The target is a small, mostly helical VanZ-like protein. Its site is a broad stretch of helix surface, rich in aromatic and aliphatic side chains with a few polar and charged ones among them, and the starting design is a four-helix minibinder of 94 residues.

Target: MIPSLPQDKANHFFYGSLIFLAALAAFKRPDVAYSVVLFAAVGKEAIDWLINQRAIRAGLPPPHGVEFFDVLATCAGGAVPLLARMI

Starting binder: NEEEEDEEERRRRRELIKNLLEITAAAKIVEKDGKVDEVIDLLSKFEKSPDPQIAKFAKIAKDVVEYAEKTGGKLPPLEIAFALPFGMVKADQQ

This is the structural model for those sequences.
């Protein structure tokens, strides 16, 4: 079985696309919408890091991975509707 | 088993592609007309997804869109503005 790495990135990819759509609808500016995608991608990893630190202090294994590639997948997902709308 | 995993993976990929096409179409409608009806309809569809991660995130995203439409494009309140990264964490189960 191939590792589920593409599957995990597909989930982040989808969330990125959905974030862009929601932010575009909310703010009507694609530059702002993509900035929201970046904020959410980085913010999610920061929240995961904080949750991991709390678990470690409680003597538990960290429940989340903090991965730079998750940020890249979310950003790539937001780029799909961004680029498609520019046509 | 491996056969079931392969079929589920193909189904998830087809679902992802379908969802991305819908998202792209809705984005073009927003740019063309400035109307968010298609976005809200699509998010309502995702809200009914059997995947609780997608359903939770779609609800949050829909609330953001509706709030922004109600306020004429002003920034949403702080708790809504941060809801997107929290929604991703909640959707990312562990």
């Amino acid at each position: 079985m191939i590792p589920s790495l593409p599957q995990d990135k597909a989930n982040h990819f989808f969330y990125g696309s959905l974030i862009f759509l929601a932010a575009l609808a909310a703010f009507k500016r694609p530059d702002v919408a993509y900035s929201v995608v970046l904020f959410a991608a980085v913010g999610k990893e920061a929240i995961d890091w904080l949750i991991n630190q709390r678990a470690i202090r409680a003597g538990l294994p960290p429940p989340h991975g903090v991965e730079f590639f998750d940020v890249l997948a979310t950003c790539a997902g937001g780029a799909v509707p961004l680029l498609a709308r520019m046509i | 088993n491996e056969e079931e995993e392969d079929e589920e993976e193909r189904r998830r990929r087809r679902e992802l592609i379908k969802n991305l096409l819908e998202i792209t179409a809705a984005a073009k409608i927003v740019e063309k007309d400035g109307k968010v009806d298609e976005v809200i309809d699509l998010l309502s569809k995702f809200e009914k997804s059997p995947d609780p991660q997608i359903a939770k995130f779609a609800k949050i995203a829909k609330d953001v869109v509706e709030y922004a439409e109600k306020t004429g494009g002003k920034l949403p309140p702080l708790e809504i503005a941060f809801a997107l990264p929290f929604g991703m964490v909640k959707a990312d189960q562990q």

All structures and effects here are computed predictions for the interface, not measurements. Each mutant is made from the baseline, the best design so far.

E9D+L16F leaves predicted binding about the same. Binder Leu16 rests on target Phe14, and the larger ring also reaches Ala10 and Phe13, while binder residue 9 loses only a faint touch on target Gln7. The broader packing brings no net benefit, and neither swap is kept.

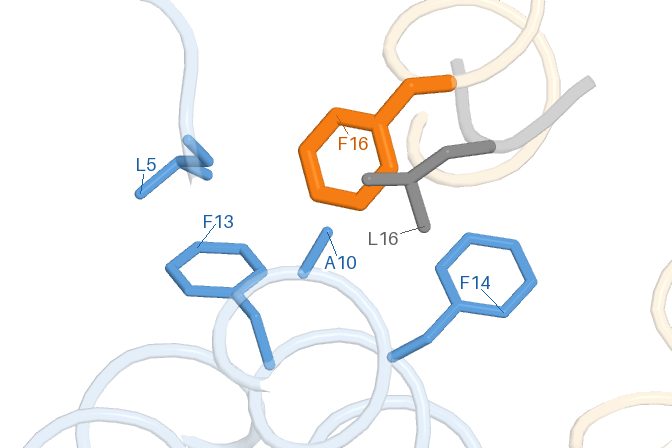
L16F beside target Ala10, Phe13 and Phe14, with the old side chain gray, the new one orange and target residues blue. Throughout, dashed lines are the polar contacts of just the one model drawn; only those that persist from model to model count as bonds in the text.

I23W+F46L+E69R+D92N gives a large predicted loss, and the binder cannot be placed reliably. Its Ile23 sat among target Phe14, Ser17, Leu18, Leu21 and Pro81, where tryptophan may be too bulky, and asparagine cannot keep Asp92's salt bridge to target Lys44. Any of the four swaps could contribute.

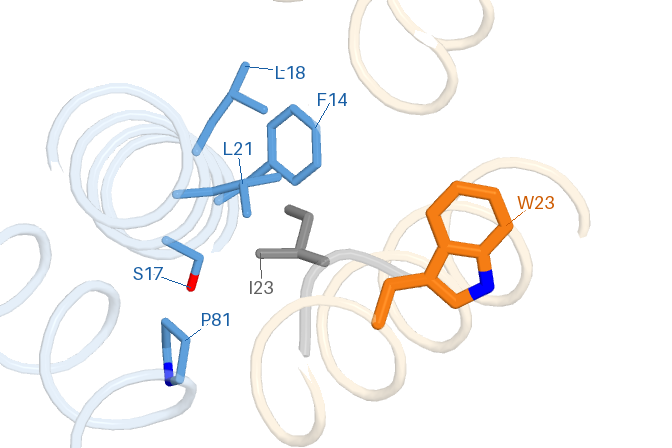
I23W laid onto the earlier pose, among target Phe14, Ser17, Leu18, Leu21 and Pro81.

With Q53K, computed binding is essentially unchanged. Glutamine in the binder's third helix only grazes target Tyr15, and lysine only grazes Asn11 and Tyr15, so the position looks peripheral. The baseline stays.

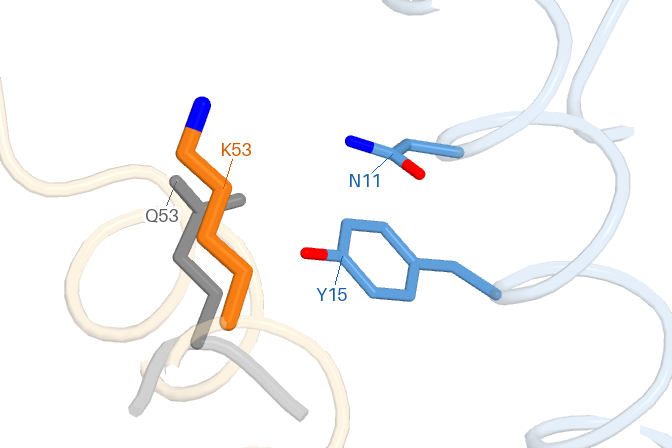
Q53K near target Asn11 and Tyr15.

F57M brings a predicted gain and becomes the baseline. Both side chains reach from the third helix to target Tyr15, Leu18 and Ile19. The new contacts arise in the fourth helix, where binder Met88 meets target Thr74 and binder Asp92 hydrogen-bonds to target His12 and Tyr15. Flexible methionine may let the binder settle in a way the rigid ring does not.

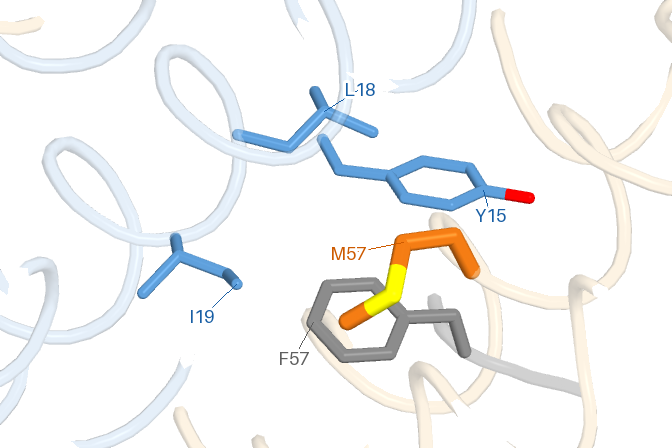
F57M against target Tyr15, Leu18 and Ile19.

E9D alone makes no real difference to predicted binding and is dropped. Glu9 in the binder's first helix has no consistent partner here, and aspartate merely brushes target Ser4, as one might expect at an interface edge.

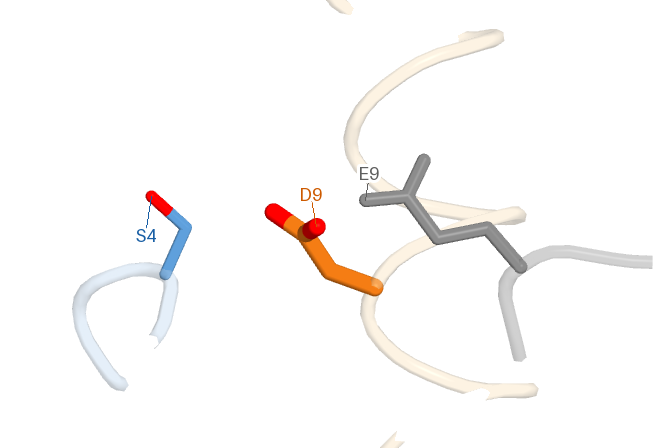
E9D near target Ser4, with the old binder laid onto the new pose.

Computed binding goes down sharply with K28M+M57F. Binder Lys28 lay against target Arg85, whereas methionine finds no lasting partner, and nearby binder Ile23 and Thr24 let go of target Pro81 and Ala84. Phe57 keeps methionine's neighbours, but binder Met88 leaves target Thr74. Undoing the earlier gain probably explains part of the drop.

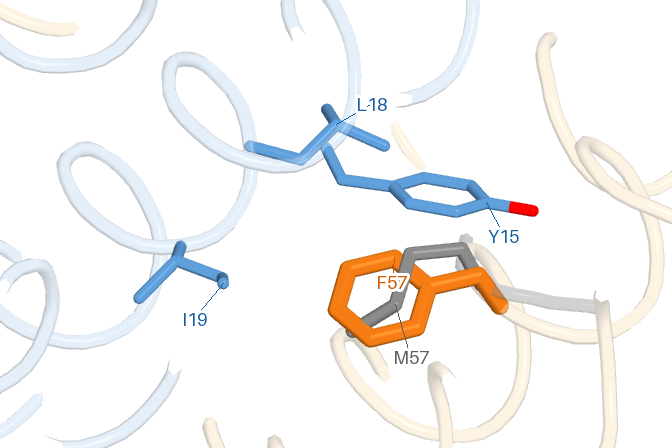
M57F against target Tyr15, Leu18 and Ile19.

A58W makes predicted binding far weaker, with no dependable model of the complex. Binder Ala58 lies just within reach of target Leu18. So light a contact need not mean spare room: an indole here probably crowds either the target or the binder's own helices.

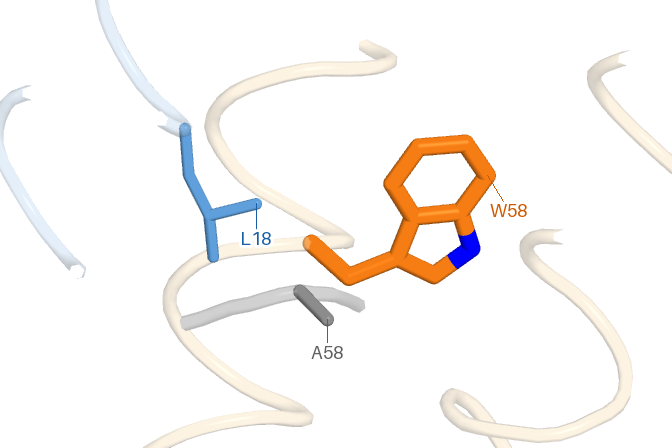
A58W laid onto the earlier pose, beside target Leu18.

L42H+A81K+F86R+D92L produces a large predicted loss and no trustworthy placement. Polar or charged groups replace binder side chains facing target Leu21, Phe39 and Ile47, all nonpolar. Meanwhile, leucine cannot make Asp92's polar bonds to target His12, Tyr15 and Lys44. The chemistry seems mismatched in both directions, though the effects cannot be separated.

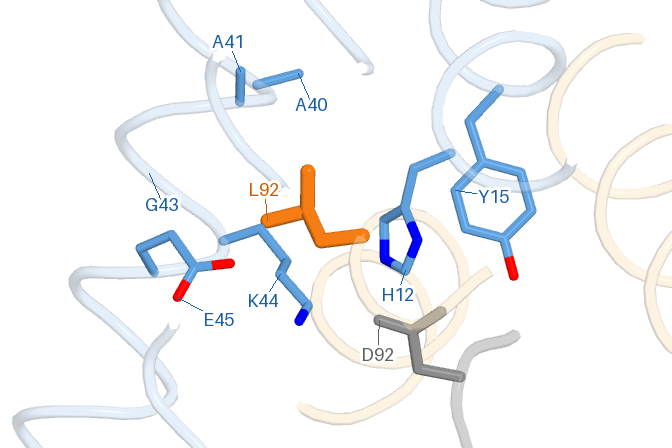
D92L laid onto the earlier pose, near target His12, Tyr15 and Lys44.

Predicted binding holds level with R13N+F86M, so the baseline stands. Binder Asn13 adds a hydrogen bond to target Ser4, perhaps too exposed to count for much. At binder position 86, methionine covers target Ile47 as phenylalanine did.

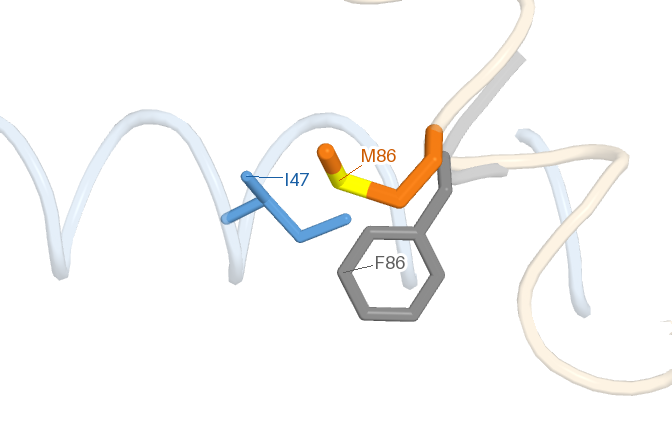
F86M against target Ile47.

A27F greatly reduces predicted binding. Binder Ala27 only skims target Leu21 and Leu24, while the ring presses on both and on Phe20, Pro81 and Arg85. However, binder Ile23, Val30 and Asp51 lose their respective contacts with target Pro81, Lys28 and Asn11. The ring seems to act as a wedge, making its own contacts at the expense of the wider fit.

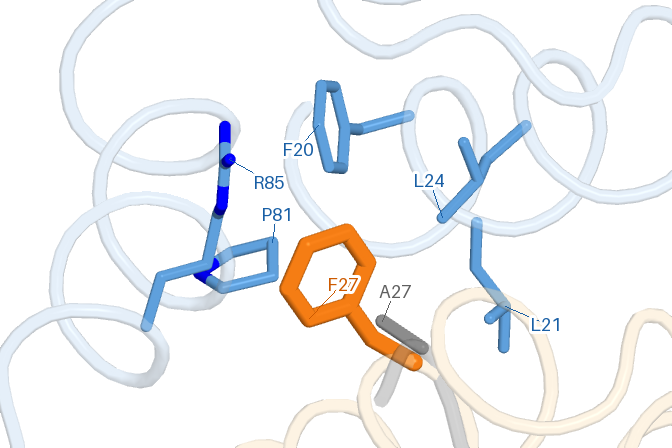
A27F among target Phe20, Leu21, Leu24, Pro81 and Arg85.

For A26K+F46I+L75V+P85S, computed binding falls steeply and the binder's position becomes uncertain. Its Ala26 sat on target Leu21, its Phe46 on Phe14 and Leu18, and its Pro85 on the surface around Ala40 and Gly43. Burying a lysine or serine there could be costly, as could losing the aromatic ring, but no single cause is isolated.

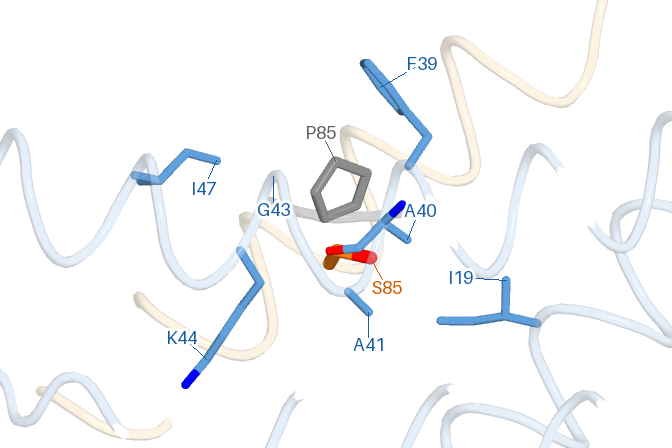
P85S laid onto the earlier pose, near target Phe39, Ala40, Gly43 and Lys44.

A81Y+M88V is a predicted loss. Binder Tyr81 improves on alanine's marginal contact, packing against target Val36 and Phe39 and hydrogen-bonding to Ser35. But Val88 falls short of target Ile19, Ala40 and Thr74, which methionine reached, and binder Asp92 loses its bond to target His12. The lost reach plausibly outweighs what tyrosine adds.

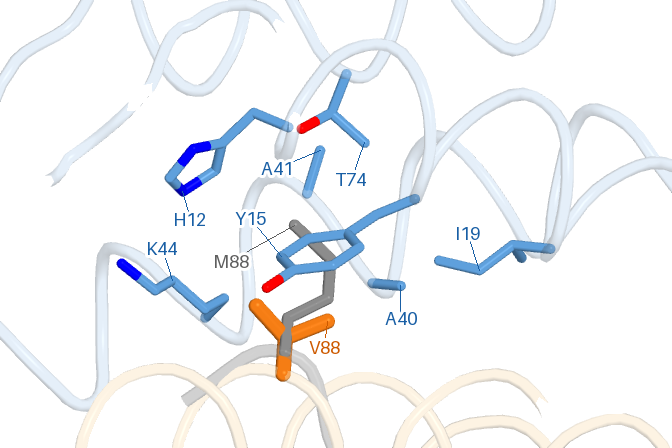
M88V among target Tyr15, Ile19, Ala40, Lys44 and Thr74.

With L16F+P85A, computed binding goes up, and both swaps enter the baseline. Binder Phe16 again spreads over target Ala10, Phe13 and Phe14. Ala85 keeps proline's contacts with target Ala40, Gly43 and Lys44, though not Phe39, and binder Pro77 gains target Phe27 and Val32. Removing a proline may relax the fourth helix. The earlier neutral mutant containing L16F points toward P85A, but it had a different background, so the credit stays shared.

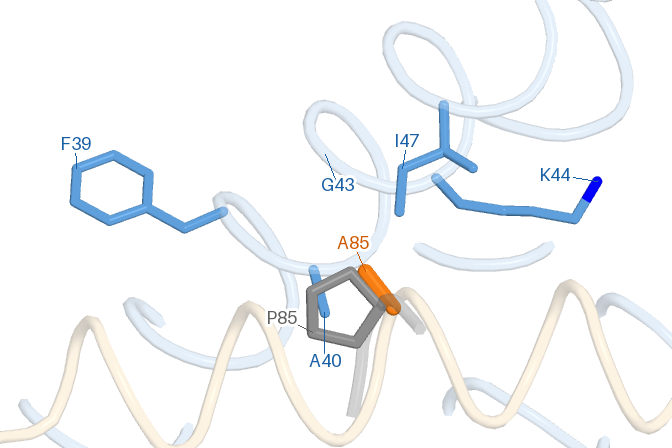
P85A facing target Phe39, Ala40, Gly43 and Lys44.

L20K+V36I+E69D+A85I leaves predicted binding much weaker. Binder Leu20 lay on target Phe13 and Phe14; lysine trades Phe14 for Val80 and brings a charge into greasy surroundings. The shorter Asp69 loses glutamate's salt bridge to target Lys28. Binder residue 36 still meets target Ala25, and Ile85 adds target Phe39, so the other two swaps are likelier suspects, although crowding at 85 is possible.

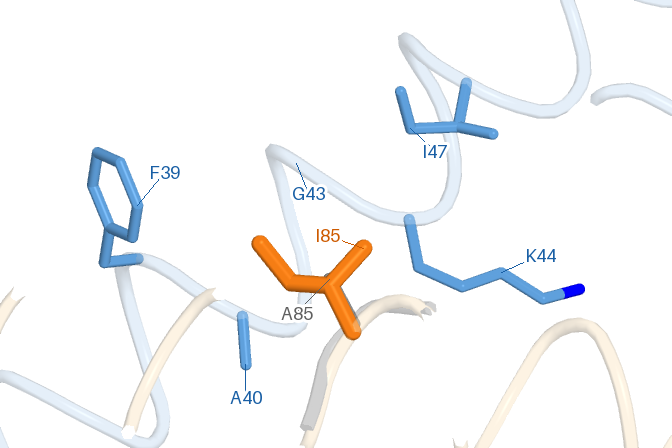
A85I facing target Phe39, Ala40, Gly43 and Lys44.

A large predicted loss follows L84V+D92N. Binder residue 84 keeps target Ile19 and adds Ala40. Asn92, however, only hovers near target His12, Tyr15 and Lys44, without aspartate's hydrogen bonds or salt bridge. Since the two are almost the same size, the missing charge probably matters, though L84V may contribute.

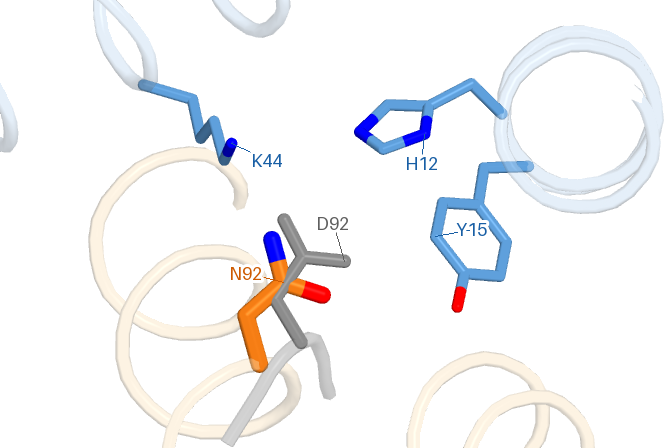
D92N beside target His12, Tyr15 and Lys44.

Predicted binding is reduced by I23K+V30A+D51A+M57F. Binder Lys23 leaves isoleucine's place against target Ser17, Leu21 and Pro81 to lie on Phe13 and Phe14, and binder Phe16 loses its packing there. Ala30 shifts from target Leu24, Ala25 and Lys28 to Pro81 and Arg85, while Ala51 drops the hydrogen bond to target Asn11. The first helix appears to slip, perhaps to avoid burying the lysine.

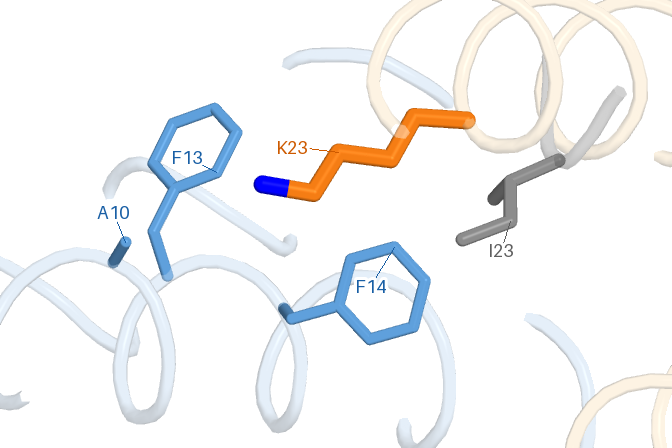
I23K near target Ala10, Phe13 and Phe14, with the old binder laid onto the new pose.

Predicted binding is improved by T24S+Q53K+L75V+F86M, and all four swaps are kept. Binder Val75 sits more firmly on target Phe27 than leucine did, and Met86 retains target Ile47. Yet Ser24 eases off target Val80, Pro81 and Ala84, and Lys53 gives up a hydrogen bond to target Asn11, so the local contacts do not readily explain the gain. A small resettling might, since binder Ile23, Lys28 and Val89 pick up target Leu18, Ala84 and Lys44, respectively.

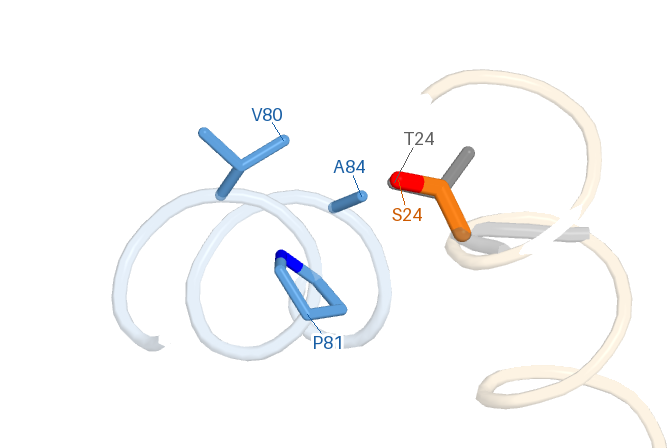
T24S beside target Val80, Pro81 and Ala84.

That mutant is the best of the run. It carries L16F+T24S+Q53K+F57M+L75V+P85A+F86M, with a confidently modelled interface and far stronger predicted binding than the start.

Final binder: NEEEEDEEERRRRREFIKNLLEISAAAKIVEKDGKVDEVIDLLSKFEKSPDPKIAKMAKIAKDVVEYAEKTGGKVPPLEIAFALAMGMVKADQQ

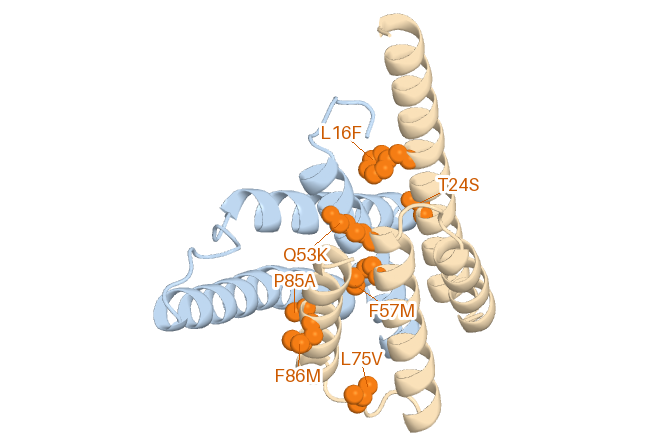
The final complex, with the target pale blue, the binder pale orange and side chains that differ from the start as orange spheres.

The predictions favor a binder that covers this target with closely fitted nonpolar side chains. Binder Phe16, Leu20 and Ile23, helped by Phe46, cover the patch around target Phe13, Phe14, Leu18 and Leu21. Against target Tyr15 and Ile19, flexible methionine is preferred to phenylalanine at binder position 57, and its length appears useful at 88. Binder positions 27 and 58 do better small than aromatic, and alanine suits 85, opposite target Ala40 and Gly43.

Charge is favored where it has a partner: binder Asp92 with target His12, Tyr15 and Lys44, and probably binder Glu69 with target Lys28, though both readings rest on combined swaps. With the same caution, the predictions argue against lysine or arginine facing the nonpolar surface at binder positions 20, 23, 26, 81 and 86. They also warn against adding bulk just to touch more of the target, since a side chain can gain neighbours while the interface as a whole gets worse.